Scientist: The target is bacterial ribosome-binding factor A.

Target sequence: MSQARASRVADQIQRELALIFQREMKDPRLGLATVSAVEVSSDLQNAKVFMTFLGKDEQEEIDEALEVVRGAAGFLRSQLAKEIRMRSVPSLRFFYDKSIQEGQRMSSLIDEAVSADKKNNS

Starting binder sequence: MSRAELIRILRRGVARWSRINTKKIRRLREWLRSGRYSEEDRRLLRRFIRRTQRRIAYLVRRIERLER

Predicted starting complex, target first:
């Protein structure tokens, strides 16, 4: 029951935040800010928001974009409260979506394993 | 770590990563169809989707080579 509700709230937050970023966050340091995923705690008090910043490829740029978003967390929560019908909107914490880095890491590990097999086949 | 254990860990990781990113691509394609984004932004979305799809295919193909 609470898992299904948390999931529905997470989906709603994801949709609404995407619109809020497009409408309200014109900072060029963000590139095209997208919400990759949202995870809401079972007590509905906290939301983890995973961000991707399309057009920002360097770690320093990503860190800067995250800092901008984190500095605006209160504003974003306030905007979200206007759109969501809840007694208390979850507090927002923002993270970089590490799935790009994870995919690169897995590619490297697999390539190393394949290369090791090739060397062993003399 | 044994080779069998390494392969099991990598297979699970690839499966999880592929599932998560397939859902992400599906949502981004919906955004592309919405027409709300500028052409510049749509190019960034398409590039990201293509790159991600290629990585999924690559990971799946390469993990199969480790089954030996």

Every structure and binding outcome we discuss is a computed prediction, not a measurement.

What happens with R16E, in the binder's first helix?

Colleague: Predicted binding is essentially unchanged, so the starting design stays. The replacement turns a positive side chain into a negative one, but the binder cannot be placed reliably on the target with either, which leaves no contacts to interpret.

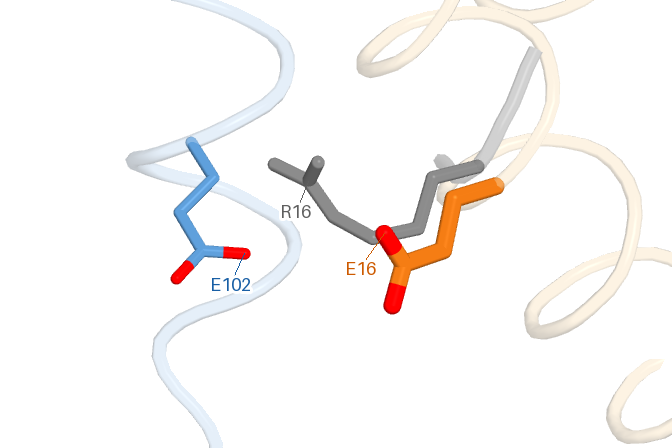
Binder replacement R16E near target E102, with the old side chain in gray, the new one in orange and the target in blue. Throughout, dashed lines are the polar contacts of just the one model drawn; the text goes by what most predictions agree on, which may be fewer bonds.

Scientist: What about F48H, in the second helix?

Colleague: It is predicted to boost binding, and this variant becomes the best design so far. The binder now has a credible position on the target, with H48 resting against target L54. Histidine keeps a flat ring but is smaller and more polar than phenylalanine. Since the earlier placement is uncertain, it is hard to say which property matters.

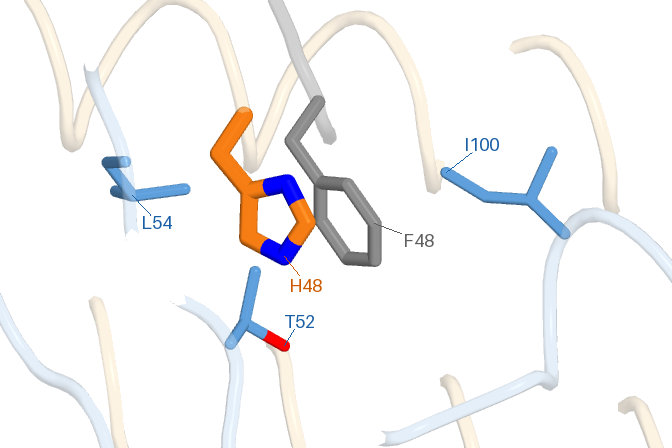
Binder replacement F48H with target T52, L54 and I100.

Scientist: Keeping that histidine, what does L59F do farther along the same helix?

Colleague: Expected affinity stays about level, so leucine remains. Binder L59 lies against target M106 and S107, and the larger phenylalanine also reaches G103 and I110. Elsewhere, binder R3 stops packing against target D117, so the gain and the loss may offset each other.

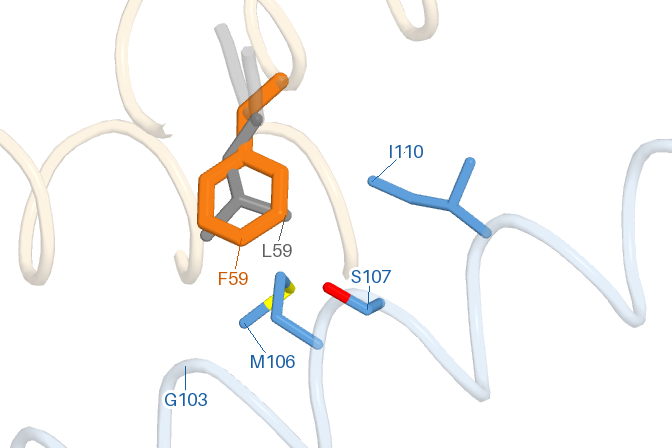
Binder replacement L59F with target G103, M106, S107 and I110.

Scientist: And V14A, in the first helix?

Colleague: Predicted affinity rises, and the alanine is carried forward. Valine only grazes target M106 and I110, whereas alanine settles against M106. The binder's second helix also gains contacts: L45 with target L54, H48 with target I100, and R55 with target G103. Removing valine's branches plausibly lets both helices sit closer to the target.

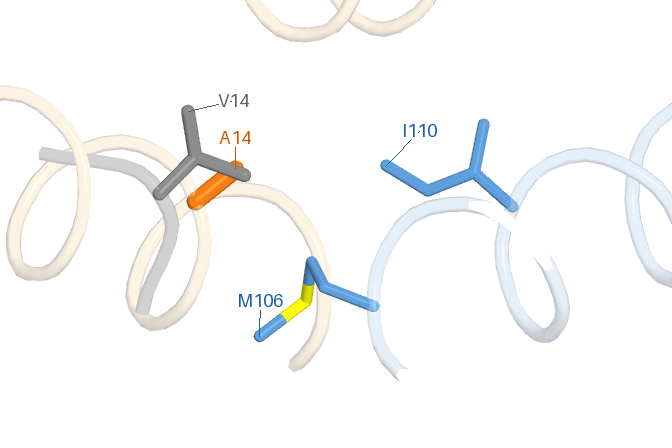
Binder replacement V14A beside target M106 and I110.

Scientist: How does I63L fare, toward the end of the second helix?

Colleague: It makes little difference to predicted binding and is not kept. Isoleucine and leucine both lean on target I110. They are equally large hydrophobic residues that branch at different points, and this contact seems to accept either shape.

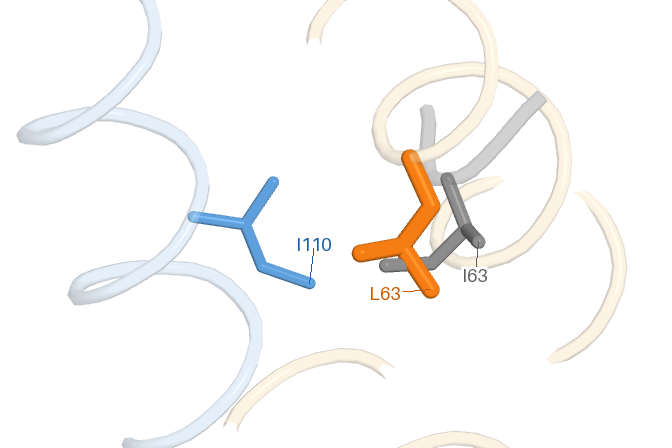
Binder replacement I63L next to target I110.

Scientist: What does L59F do now that the binder has A14?

Colleague: This time it is predicted to stabilize the complex, and it joins the best design so far. Here leucine contacts only target M106, while phenylalanine spreads across G103, M106, S107 and I110. Target G103 has no side chain, which probably leaves room for a broad ring. Binder R55 also gains a hydrogen bond to the backbone of that glycine, although binder R62 loses contact with target V114. The two L59F variants differ only at binder position 14, so the ring's value appears to depend on the fit of the neighboring helix.

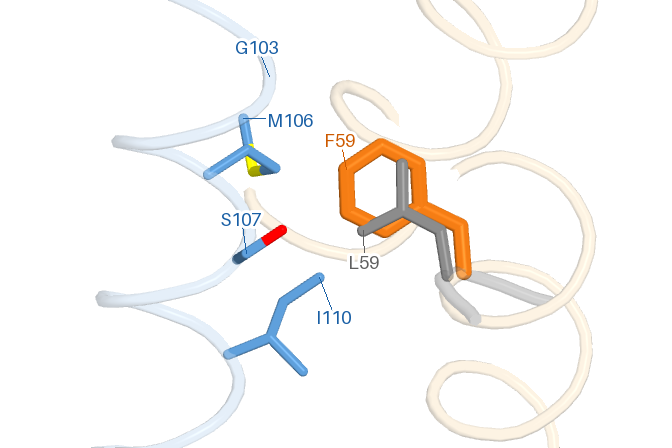
L59F in the binder carrying A14, with target G103, M106, S107 and I110.

Scientist: What comes of R55E, in the second helix?

Colleague: Predicted affinity falls sharply, so arginine stays. Binder R55 lies along target G103 and Q104 and forms hydrogen bonds with the G103 backbone and S107. Glutamate holds no lasting contact, probably because it is shorter and cannot donate those bonds. The binder also loses the hydrogen bond from W17 to target S99, along with the packing of H48 against target I100 and Y58 against target S107. New contacts from the first helix and loop do not compensate.

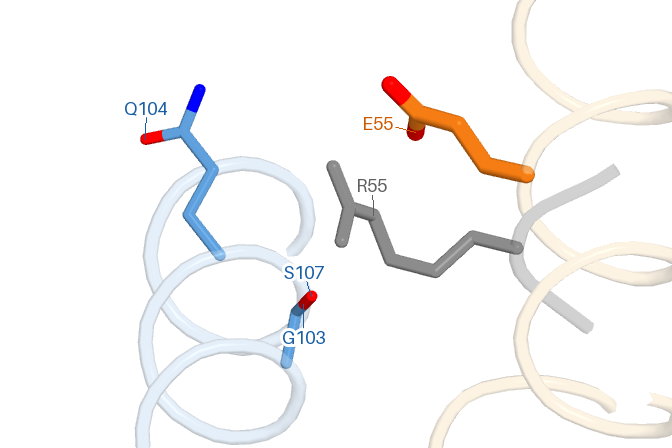
Binder replacement R55E with target G103, Q104 and S107.

Scientist: And R62G, in that same helix?

Colleague: That one is expected to enhance affinity, and it is kept. Arginine rests on target I110, while glycine only brushes I110 and V114. Elsewhere, binder A14 gains packing against target M106, and binder Y58 against target D111. However, binder R55 loses its hydrogen bonds, and binder R3 its packing against target D117. Shedding a long side chain may let the helices settle differently, but these mixed changes do not clearly explain the gain, especially as glycine usually weakens a helix.

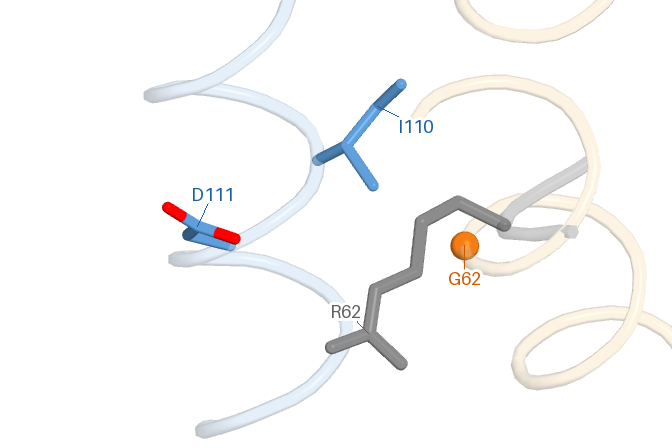
Binder replacement R62G near target I110 and D111.

Scientist: What is the effect of L44P, early in the second helix?

Colleague: It is predicted to destabilize the complex severely and is dropped. Binder L44 nestles against target L32, L54 and G55, whereas proline barely reaches the two leucines. Proline also lacks the backbone hydrogen used in helical bonding, so it may distort this segment. Farther away, binder W17 loses its hydrogen bond to target S99, and binder R27 comes close to another positive residue, target R15.

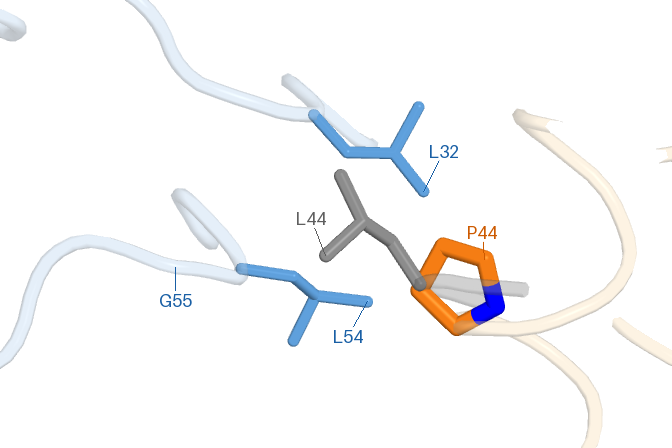
Binder replacement L44P with target L32, L54 and G55.

Scientist: How about D41Q, a turn earlier?

Colleague: Predicted binding holds about steady, and the best design so far keeps its aspartate. Both side chains sit against target L32, so removing the negative charge brings no new partner here. The salt bridge between binder R27 and target D11 disappears, with no evident net cost.

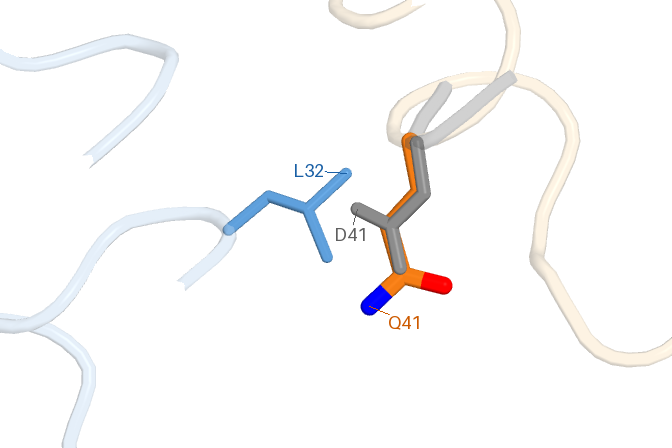
Binder replacement D41Q beside target L32.

Scientist: What happens with A14V, which restores the original residue in the first helix?

Colleague: It is expected to hurt binding, so alanine stays. Alanine's close contact with target M106 gives way to a glancing one. Binder W17 picks up contact with that methionine, but binder W17 and N21 both lose hydrogen bonds to target S99, and binder R27 loses its salt bridge to target D11. Comparisons in both directions now favor alanine, suggesting a space too tight for a branched side chain.

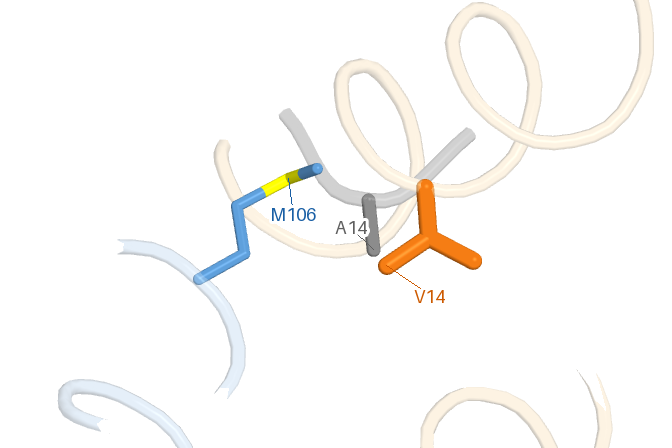
Binder replacement A14V next to target M106.

Scientist: And L44W, in the second helix?

Colleague: The model predicts greatly diminished binding, and leucine is retained. Tryptophan keeps contact with target G55 but gives up L32 and L54, and the bond between binder W17 and target S99 is lost again. Being hydrophobic is apparently not enough. Together with the proline variant, this suggests that the target's two leucines favor a partner of leucine's size and shape.

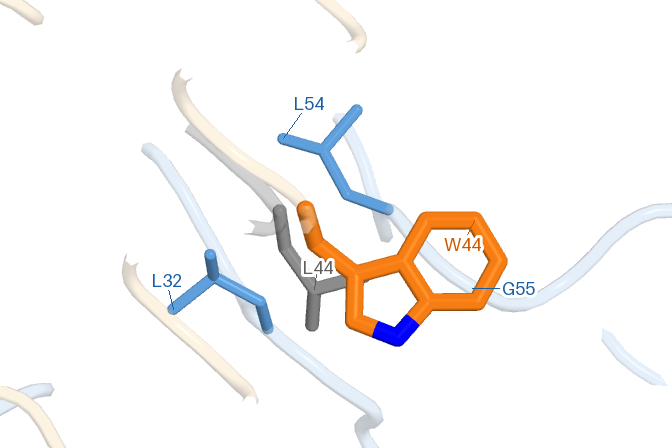
Binder replacement L44W with target L32, L54 and G55.

Scientist: What does L66R do, near the binder's C terminus?

Colleague: It is expected to reduce affinity and is left out. Leucine covers target A113 and V114, a nonpolar patch that offers little to a charged group, and arginine finds no stable contact. Binder I7 moves against that patch instead. Meanwhile, binder R3 trades its salt bridge with target D117 for simple packing, and binder A14 and W17 lose their packing against target M106 and E102, respectively.

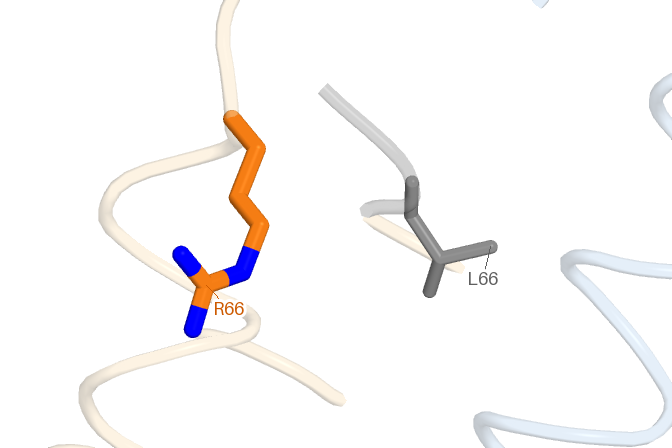
Binder replacement L66R, with the old binder laid onto the new pose and no target residue close enough to be drawn.

Scientist: What about a variant combining R36I in the loop with D41Q and Y58H in the second helix?

Colleague: Together they are predicted to boost binding, and all three are carried forward. Like the arginine before it, binder I36 contacts target L19 and Q22 and uses its backbone to hydrogen bond with Q22. Binder Q41 stays against target L32 and adds its own hydrogen bond to target Q22. Binder H58 preserves tyrosine's hydrogen bond to target D111 but not its packing against S107 and D111. The new bond to Q22 may contribute, yet D41Q alone makes little difference, so no single replacement can take the credit.

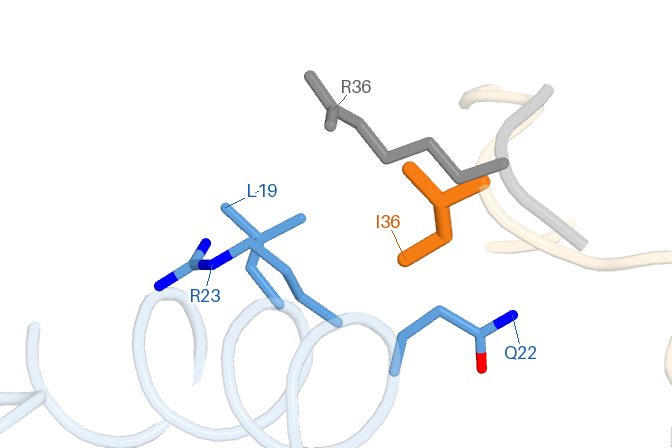
Binder replacement R36I with target L19, Q22 and R23.

Scientist: How does the binder fare with W31A in the first helix, S38A in the loop and L66F in the second helix?

Colleague: Predicted affinity falls, so none is adopted. Binder W31 rests on target A18, a contact that the much shorter alanine does not maintain. Binder residue 38 only skims target Q22 either way. Binder F66 keeps leucine's contacts with target A113 and V114 and extends to D117, while binder A14 slips off target M106. Losing the tryptophan is a plausible cause, but the three effects cannot be separated.

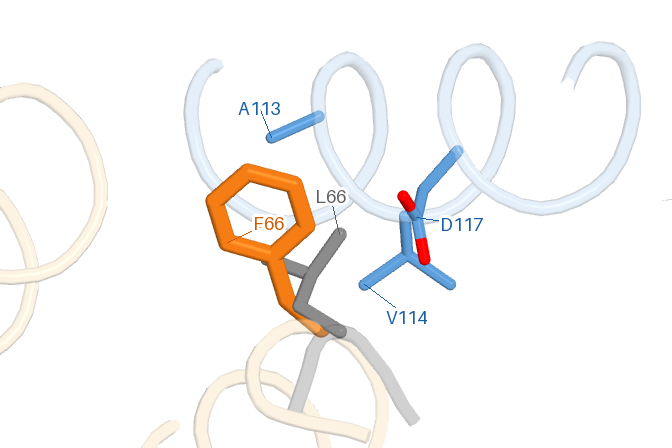
Binder replacement L66F with target A113, V114 and D117.

Scientist: And R3V in the first helix, with R55G and G62I in the second?

Colleague: This variant is expected to hurt binding badly and is set aside. Binder V3 touches target A113, A116 and D117 but cannot form arginine's salt bridge to D117. Binder G55 loses arginine's hold on target G103 and Q104, while binder I62 packs against target I110, which glycine only brushes. Binder A14, W17 and I63 also lose their packing against target M106, E102 and I110, respectively. The result fits with R55E in suggesting that R55 matters, though the lost salt bridge or the added bulk at position 62 could share the blame.

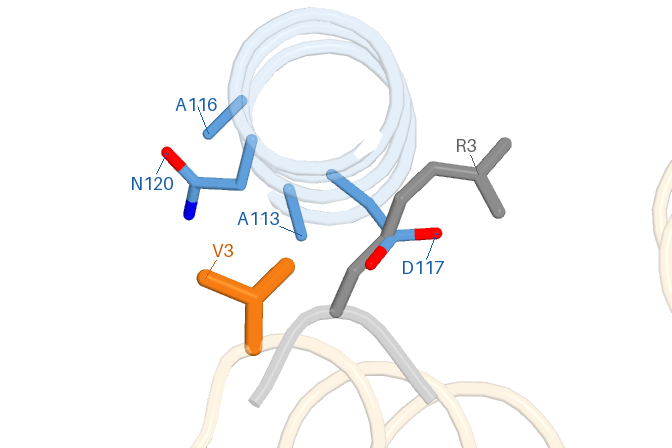
Binder replacement R3V with target A113, A116, D117 and N120.

Scientist: What is the outcome of F59R, in the second helix?

Colleague: It is predicted to destabilize the complex strongly, so phenylalanine stays. Arginine still reaches target G103 and I110, and it forms hydrogen bonds with the G103 backbone and S107, but it loses the ring's contact with M106. Binder A14 also leaves that methionine, binder W17 leaves target E102, and binder K24 takes over from N21 in bonding to target S99. The new hydrogen bonds probably cannot repay the cost of putting a charge in a largely nonpolar site.

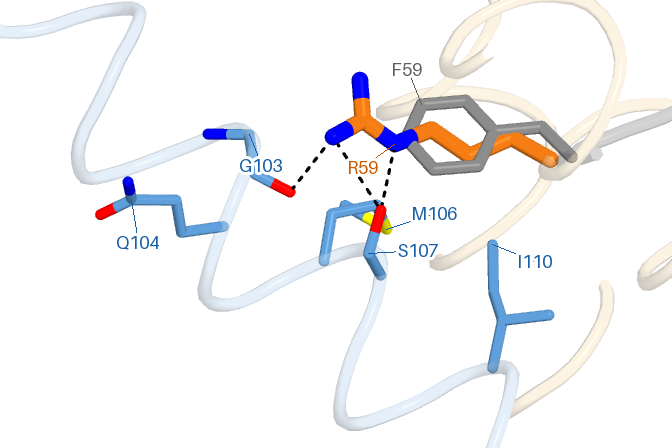
Binder replacement F59R with target G103, Q104, M106, S107 and I110.

Scientist: Which design is best overall?

Colleague: The one carrying V14A, R36I, D41Q, F48H, Y58H, L59F and R62G. Its predicted binding is far better than that of the starting design, and its interface is modelled with confidence.

Final binder sequence: MSRAELIRILRRGAARWSRINTKKIRRLREWLRSGIYSEEQRRLLRRHIRRTQRRIAHFVRGIERLER

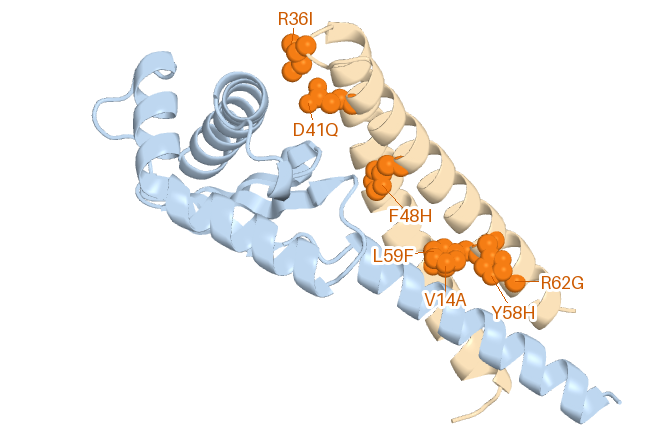
The whole final complex, with the target in pale blue, the binder in pale orange and the side chains that differ from the start as orange spheres.

Scientist: So what does this target want from a binder?

Colleague: The predictions favor well-fitted packing on two surfaces. Along the target helix bearing G103, M106, I110 and V114, the binder does best with a small A14 paired with an aromatic F59, glycine rather than arginine at 62, isoleucine or leucine at 63, and a hydrophobic L66. On the target's strands, L32 and L54 are covered by binder L44 and L45, with H48 alongside.

Polar residues surround these patches. Binder R55 lies along target G103 and Q104, binder W17 and N21 bond to target S99, and binder H58 bonds to target D111. Binder R3 and K24 form salt bridges with target D117 and D97, while the binder's loop and Q41 hold target Q22. Most of these contacts are not tested in isolation.

The predictions argue against valine at binder position 14, proline or tryptophan at 44, glutamate at 55, and arginine at 59 or 66. They favor side chains sized to let both helices sit against the target together, with charges kept off its nonpolar patches.